# Mutations in a nanobody directed at PilT

The target was the twitching motility protein PilT from Spirochaetota, possibly a single domain of it.

Target sequence: MNILLDTHIALWSLVDDSRLDKKARTMIEREDNRIFWSVASMWEVAIKHSLKPDRIPLSGAEFLHYCEQAGYECLPIRERHVMALESLPLIHADPFDRILVSQALAEAMVLLTHDTILSGYGEPVVVV

Starting nanobody, numbered sequentially along the chain: QVQLQESGGGLVQAGGSLRLSCAVSGSIPGKPPMDWYRQAPGKQRELVASLVANGATSYADSVKGRFTITRDNAKNTVYLQMNSLKPEDTAVYYCHALTFRSPDSDDMVSYWGQGTQVTVSS

Predicted complex (target, then binder):
């Protein structure tokens, strides 16, 4: 299956963080799964690094580097992803999470997340 | 508290070999990405080698085929095997790790070692 990582799951996976549970690890490590990271997550990391480098020392460029080395595939933001965003219910306001959900819907991917609020968007979201 | 300590640097003749060690003290759970950087006099610090959580490695073009990064989890140590050394490999070599500051934090932290000098004579 095709799996889109949300920003937290991507970061946890890149550093092998213990908060990444066994189900999530199995999904990411399976050979027959394709693991994607979004340019939206790179953008979020770049903003956080620029604003608070002491809390997020990882730059957007370093996020890209680690994702590529891990064998994760890049998912660019396309106009169809933004169009799908307009059809999302207004469950919460985080624009990075909303574009990730829209990308998962448009690309028929599973969005892997730790954020239980995102389960309100339905089937593309798998909360771990 | 996490600390990185490099060792194994020194003076070596061109064509020789060295193995650098980066000992990790403290508790870094899992297998975070570990990198070697180097900085030659008058130059910017550059990435030399990376080892990521799933075991994949990458190298700068200038060292590919000559340098090998490995990890020994039992010893909490990362190595850089440097073969066929050249005078342009002369630099201070730094170990780097990226992880979360604590198990309950969304804050991340980079750890840097103090560096070890490698000098390659012609």
């Amino acid at each position: 299956m095709n799996i889109l990582l949300d920003t937290h799951i991507a970061l946890w996976s890149l550093v092998d963080d213990s908060r990444l549970d066994k189900k999530a690890r199995t999904m990411i490590e399976r050979e027959d799964n394709r693991i994607f990271w979004s340019v939206a997550s790179m953008w979020e990391v770049a903003i956080k690094h620029s604003l608070k480098p002491d809390r997020i020392p990882l730059s957007g460029a370093e996020f890209l580097h680690y994702c590529e080395q891990a064998g994760y595939e890049c998912l660019p933001i396309r106009e169809r992803h933004v169009m799908a965003l307009e059809s999302l219910p207004l469950i919460h306001a985080d624009p990075f999470d909303r574009i990730l959900v829209s990308q998962a819907l448009a690309e028929a991917m599973v969005l892997l997340t730790h954020d239980t609020i995102l389960s309100g968007y339905g089937e593309p979201v798998v909360v771990v | 508290q996490v600390q990185l300590q490099e060792s194994g640097g020194g003076l070596v003749q061109a064509g020789g070999s060295l193995r650098l060690s980066c000992a990790v003290s403290g508790s870094i759970p899992g297998k975070p990405p570990m990198d070697w950087y180097r900085q030659a006099p008058g130059k910017q610090r550059e990435l030399v080698a990376s080892l990521v959580a799933n075991g994949a490695t990458s190298y700068a073009d200038s060292v590919k085929g000559r340098f090998t990064i490995t990890r020994d989890n039992a010893k909490n140590t990362v190595y850089l095997q440097m073969n066929s050394l050249k005078p342009e490999d002369t630099a201070v070599y730094y170990c780097h790790a990226l992880t979360f500051r604590s198990p309950d934090s969304d804050d991340m932290v980079s750890y840097w070692g103090q560096g070890t000098q490698v000098t390659v004579s012609s």

All structures and binding effects described here came from computation rather than measurement.

## p.Pro32Leu and p.Phe100Asn

In the binder's CDR1, Pro32 rested on target Val15, while Phe100 in CDR3 lay against target Leu11, Trp12, Val15 and Asp17. With leucine and asparagine in their places, the variant ranked far worse than the starting design. No reliable binding pose emerged. A small amide would cover this largely nonpolar patch poorly, although losing the rigid proline may also have mattered.

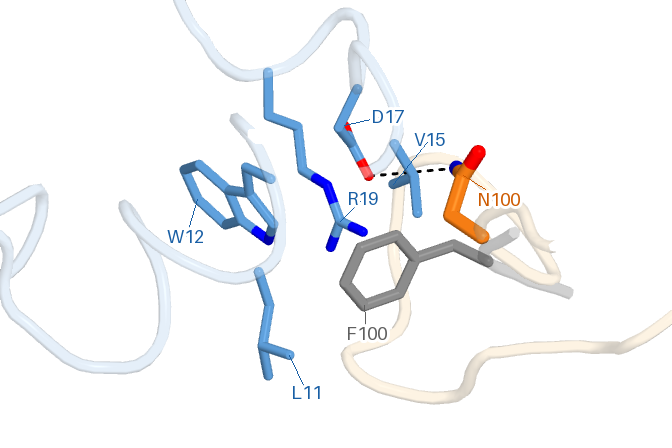
Binder p.Phe100Asn near target Leu11, Trp12, Val15, Asp17 and Arg19, with the old side chain gray, the new one orange and target residues blue. The close-ups each come from a single predicted structure, whose polar contacts are dashed; some don't hold up in repeat predictions, and the text doesn't count them.

## p.Met108Gly

The binder's Met108, in CDR3, touched target Leu11 and Pro57 and shared a backbone hydrogen bond with target Arg55. Glycine here ranked far worse. The complex could not be modelled with confidence, probably because the mutation removed a hydrophobic anchor and loosened the loop.

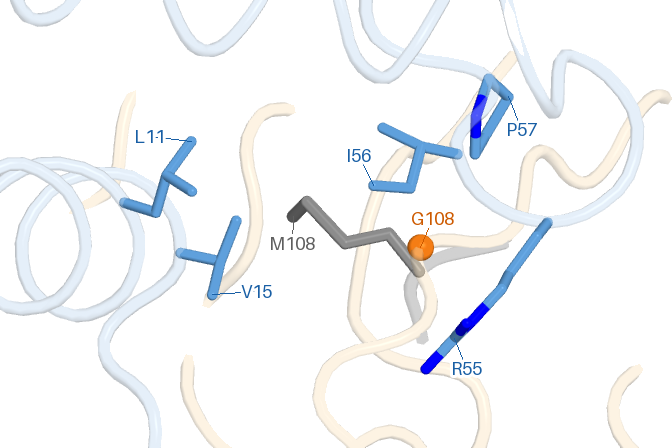
Binder p.Met108Gly with target Leu11, Val15, Arg55, Ile56 and Pro57.

## p.Asp104Gly

Asp104 of CDR3 only grazed target Arg19. Its replacement by glycine left the ranking essentially unchanged, and the starting design was kept. The glycine backbone bonded to Arg19, while backbone hydrogen bonds from binder Pro103 to Arg19 and binder Lys31 to target Asp16 disappeared. The acidic side chain seemed dispensable.

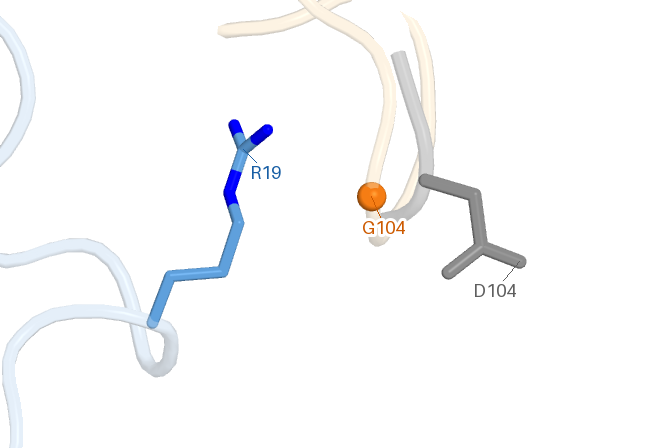
Binder p.Asp104Gly beside target Arg19.

## p.Ser58Arg

In CDR2, Ser58 lay against target Gln69 and hydrogen-bonded to it. The arginine variant ranked better and became the best design so far.

Arg58 kept both interactions and also reached target His65. Binder Ser50 switched from His65 to Gln69, bonding through both backbone and side chain, and binder Val52 gained contact with target Ala70. Binder Leu47 lost His65, and binder Pro32 lost target Val15. Arginine's long stem and polar tip probably let it cover more of this helix while still donating a hydrogen bond.

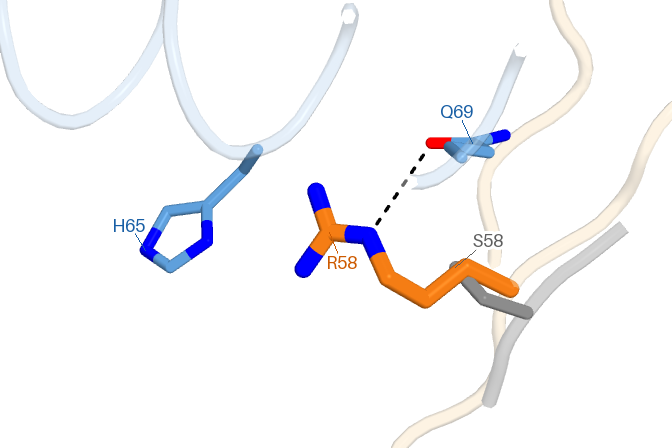
Binder p.Ser58Arg with target His65 and Gln69.

## p.Asp107Pro

Asp107 in CDR3 sat against target Arg55. Substituting proline gave a variant that ranked far worse. Pro107 still touched Arg55, and binder Phe100 reached target Arg19, but binder Leu98 left target Tyr66. Proline may have distorted the loop, and it offered no negative charge to complement the arginine.

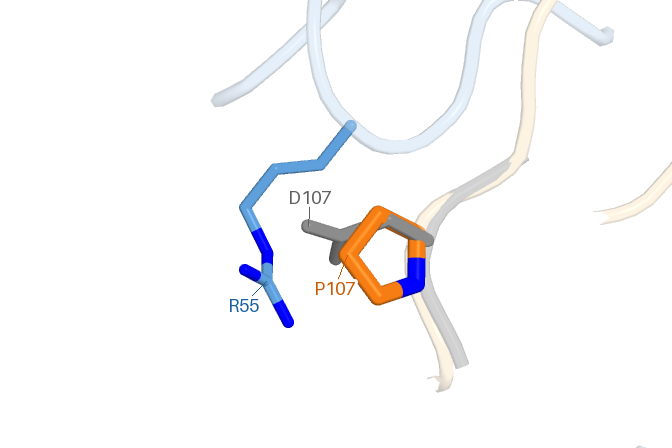
Binder p.Asp107Pro beside target Arg55.

## p.Arg58Gly

The binder's Arg58 spanned target His65 and Gln69, with a hydrogen bond to the latter. Reduced to glycine, it gave a design that ranked worse. Gly58 bonded to Gln69 through its backbone, but binder Ser50 returned to His65 and binder Ala56 lost its bond to Gln69. The long side chain apparently supported the whole network around that glutamine.

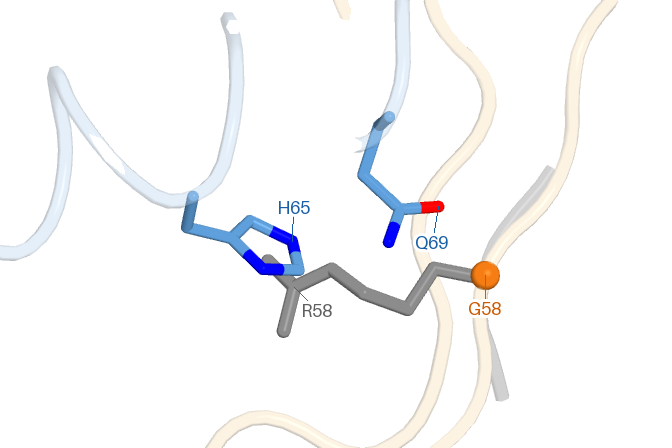
Binder p.Arg58Gly with target His65 and Gln69.

## p.Ser50Ile

Ser50 of CDR2 made two hydrogen bonds to target Gln69. With isoleucine there, the design ranked far worse. Ile50 leaned on target Tyr66 instead, binder Val52 lost target Tyr66 and Ala70, and binder Asn54 lost its bond to the Ala70 backbone. The added bulk likely displaced its neighbors while supplying no polar partner for Gln69.

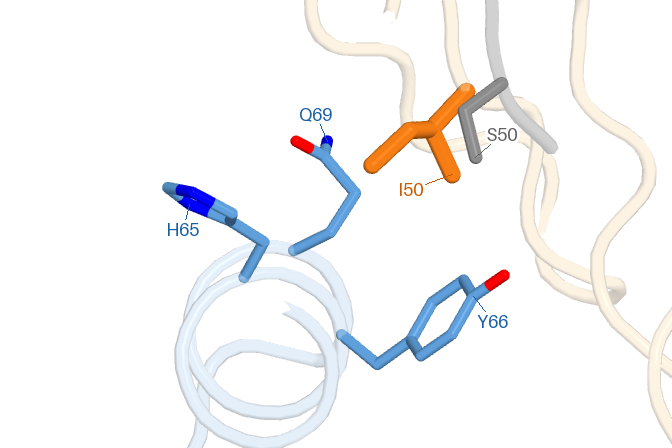
Binder p.Ser50Ile with target His65, Tyr66 and Gln69.

## p.Gly30Ser

Gly30 in CDR1 brushed target Val15 and Asp16. Serine made no real difference to the ranking and was not adopted. Its hydroxyl bonded to the Val15 backbone, but at the interface rim such a bond may merely replace one with water.

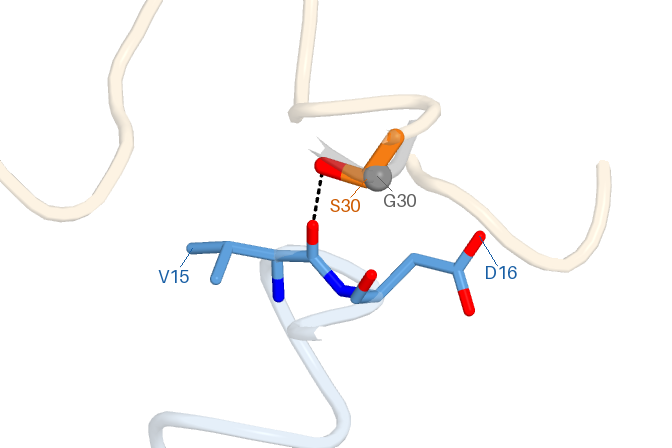
Binder p.Gly30Ser near target Val15 and Asp16.

## p.Ser50Tyr

Binder Ser50, doubly bonded to target Gln69, was next changed to tyrosine. This variant ranked far worse than the best design so far. The ring lay on target Tyr66 and Gln69 without either hydrogen bond, while binder Val52 lost Tyr66 and binder Ala56 lost Gln69. A hydroxyl on so large a side chain apparently could not stand in for serine's.

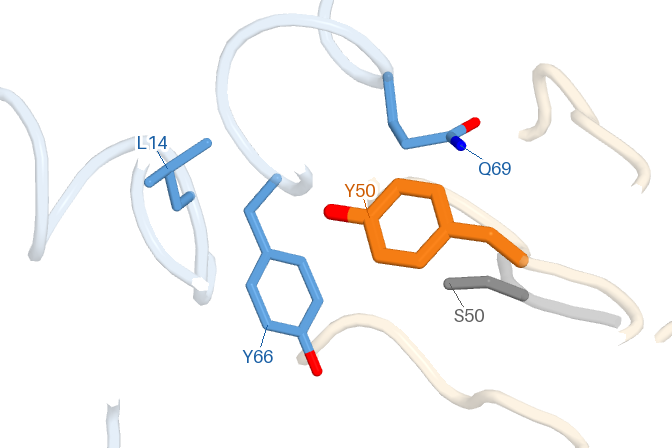
Binder p.Ser50Tyr with target Leu14, Tyr66 and Gln69.

## p.Pro33Ile and p.Ala56Gly

Pro33 of CDR1 nestled against target Leu14, Val15 and Tyr66. Ala56 of CDR2 touched target Gln69 and bonded to it through the backbone. The isoleucine and glycine pair ranked better, and both mutations joined Arg58 in the best design so far.

Ile33 kept the same three partners, whereas Gly56 hardly met Gln69. Binder Ala53 gained a backbone hydrogen bond with Leu14 and contact with Val15, and binder Leu98 reached target Pro57. Binder Asp35 no longer packed on Tyr66, and binder Asp106 lost its bond to target His8. Isoleucine may have filled the hydrophobic patch more fully, or glycine may have let CDR2 settle closer; neither was tested alone.

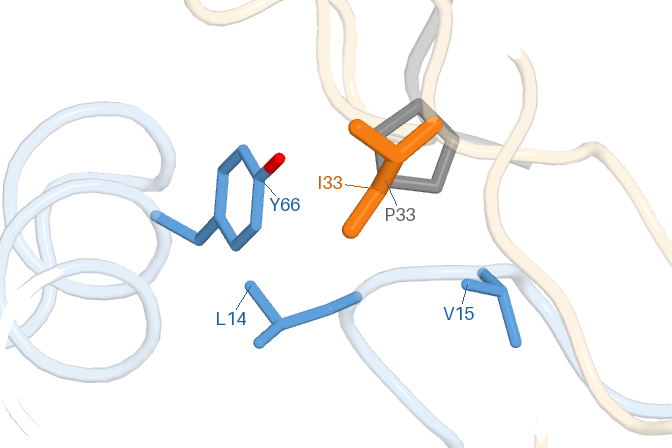
Binder p.Pro33Ile with target Leu14, Val15 and Tyr66.

## p.Ala53Met and p.Thr99Phe

Ala53 in CDR2 bonded to the backbone of target Leu14 and touched target Val15 and Asp16, while Thr99 in CDR3 skimmed Val15. Enlarging them to methionine and phenylalanine ranked worse. Neither found a new partner, and binder Arg101 lost its bond to the backbone of target Asp54. The extra bulk may have shifted the loops without improving the fit.

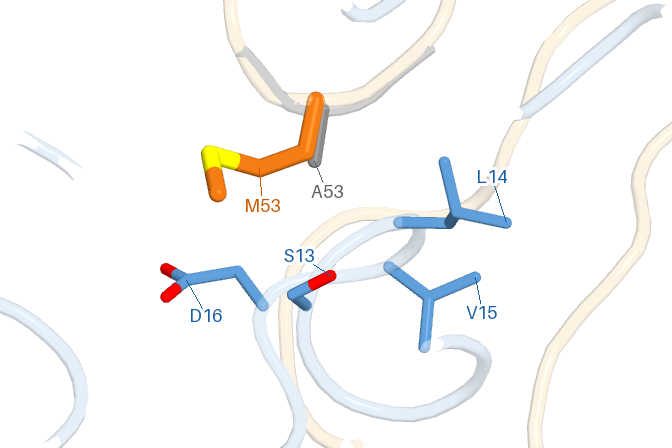
Binder p.Ala53Met with target Ser13, Leu14, Val15 and Asp16.

## p.Thr57Ser

Thr57 of CDR2 had only marginal contact with target Gln69. The serine variant ranked about level and was set aside. Contact remained marginal, suggesting that the threonine methyl group contributed little.

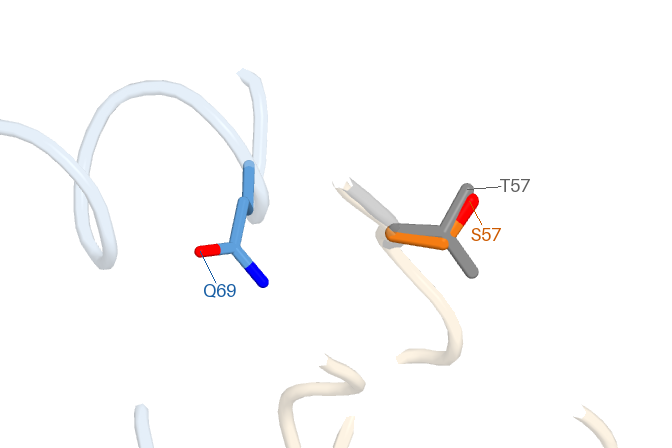
Binder p.Thr57Ser near target Gln69.

## p.Asp35Gly

Asp35 in CDR1 hydrogen-bonded to target Tyr66. The ranking hardly moved with glycine, and aspartate was retained. Gly35 made no stable target contact, and binder Arg58 lost its bond to target Gln69. The contacts did not explain why these losses cost so little.

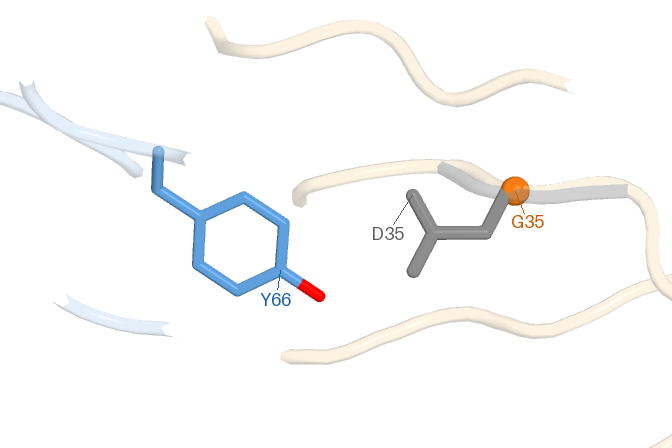
Binder p.Asp35Gly near target Tyr66.

## p.Ser102Ala

Ser102 in CDR3 scarcely reached target Arg19. Alanine ranked much the same and was not carried forward. It stayed equally peripheral, so the hydroxyl probably had little role at the interface.

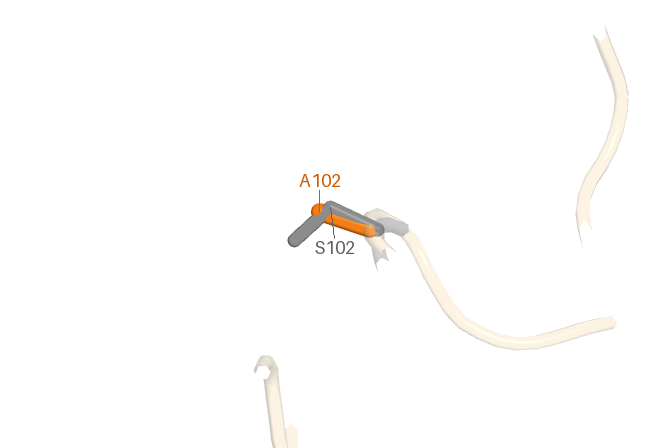
Binder p.Ser102Ala, with no target residue close enough to be drawn.

## p.Ile33Tyr and p.Val52His

Binder Ile33 contacted target Leu14, Val15 and Tyr66, and binder Val52 contacted target Tyr66, Gln69 and Ala70. Together, tyrosine and histidine ranked far worse. Tyr33 gave up Val15 and bonded to Gln69, while His52 touched only Leu14 and Ala70. Binder Ala53 and Asn54 lost their bonds to the target backbone. Two rings probably crowded a space suited to aliphatic side chains, though their separate effects were unknown.

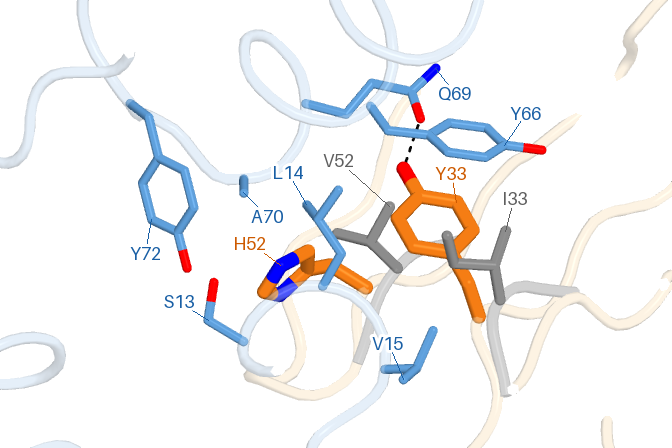
Binder p.Val52His and p.Ile33Tyr with target Ser13, Leu14, Val15, Tyr66, Gln69, Ala70 and Tyr72.

## p.Ser50Thr and p.Leu51Phe

In CDR2, Ser50 held target Gln69 by two hydrogen bonds, and Leu51 barely approached it. The variant with threonine and phenylalanine ranked worse. Thr50 touched Gln69 without either bond, and Phe51 remained peripheral. Even one added methyl group may have upset the geometry at position 50, but phenylalanine could have shared the blame.

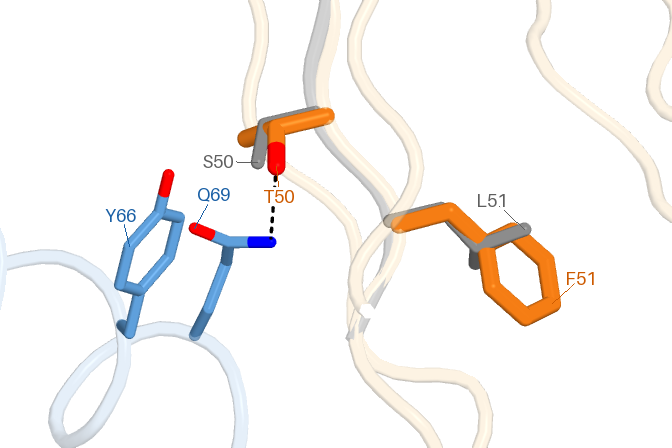
Binder p.Ser50Thr and p.Leu51Phe near target Tyr66 and Gln69.

## p.Gly30Leu and p.Ala53Val

Binder Gly30 lay lightly beside target Val15, Asp16 and Asp17, while binder Ala53 touched Val15 and Asp16 and bonded to the target's Leu14 backbone. Introducing leucine and valine ranked worse. Val53 added packing on Leu14 and Leu30 met Asp17, but binder Lys31 lost its backbone bond with Val15. Either larger residue may have disturbed the backbone pairing, and leucine was an unpromising neighbor for a carboxylate.

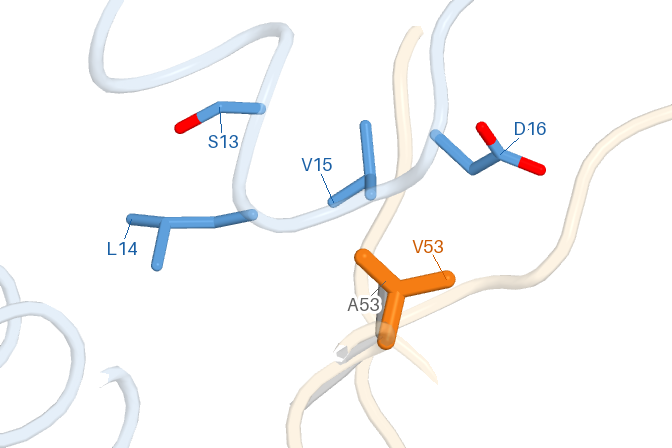
Binder p.Ala53Val with target Ser13, Leu14, Val15 and Asp16.

## p.Gly30Asn and p.Arg58Pro

Binder Gly30 bordered target Val15, Asp16 and Asp17, and binder Arg58 engaged target His65 and Gln69. With asparagine and proline, the design ranked far worse. Asn30 bonded to Asp17, but Pro58 kept only packing on Gln69, and binder Ser50 lost both bonds to that residue. Given the earlier results at position 58, proline was the likelier cause, although this variant did not isolate it.

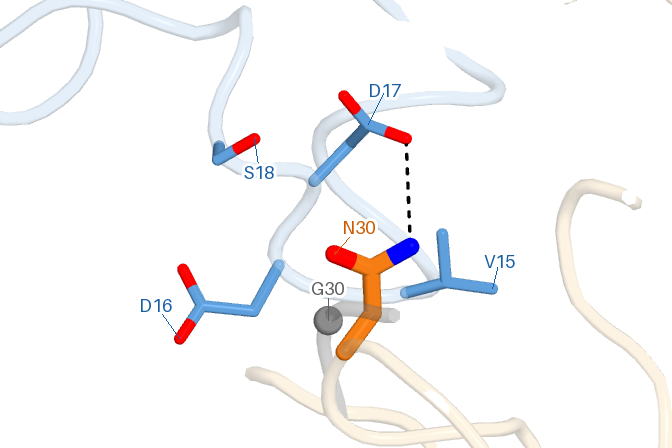
Binder p.Gly30Asn with target Val15, Asp16, Asp17 and Ser18.

## The resulting design

The best design overall carried p.Pro33Ile, p.Ala56Gly and p.Ser58Arg. It ranked far better than the starting nanobody, and its interface was predicted with confidence.

Final sequence: QVQLQESGGGLVQAGGSLRLSCAVSGSIPGKPIMDWYRQAPGKQRELVASLVANGGTRYADSVKGRFTITRDNAKNTVYLQMNSLKPEDTAVYYCHALTFRSPDSDDMVSYWGQGTQVTVSS

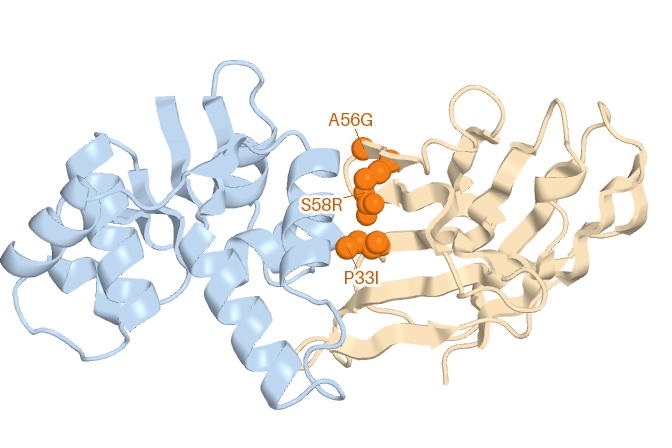
The whole final complex, with the target pale blue, the binder pale orange and side chains that differ from the start as orange spheres.

## What the predictions favor against PilT

The predictions favored nonpolar cover for the target's Leu11, Trp12, Leu14, Val15, Pro57, Leu58 and Tyr66. The binder supplied it with aliphatic Ile33, Val52 and Leu98, aromatic Phe100 and the long Met108, whose removal alone was very costly.

Target Gln69 was best served by the small, polar binder Ser50 together with the far-reaching Arg58, which also covered target His65. Acidic binder residues 106 and 107 formed salt bridges with target Arg19 and Arg55. Alanine at binder position 53 sufficed to pair with the target backbone.

The predictions argued against anything larger than serine at binder position 50, glycine at 58 or 108, and proline at 107. Paired mutations also cast doubt on proline at 58, asparagine at 100, rings at both 33 and 52, and extra bulk at 53. Small substitutions at binder positions 30, 35, 57, 102 and 104 were tolerated without gain, and an added peripheral hydrogen bond was not enough to improve predicted binding.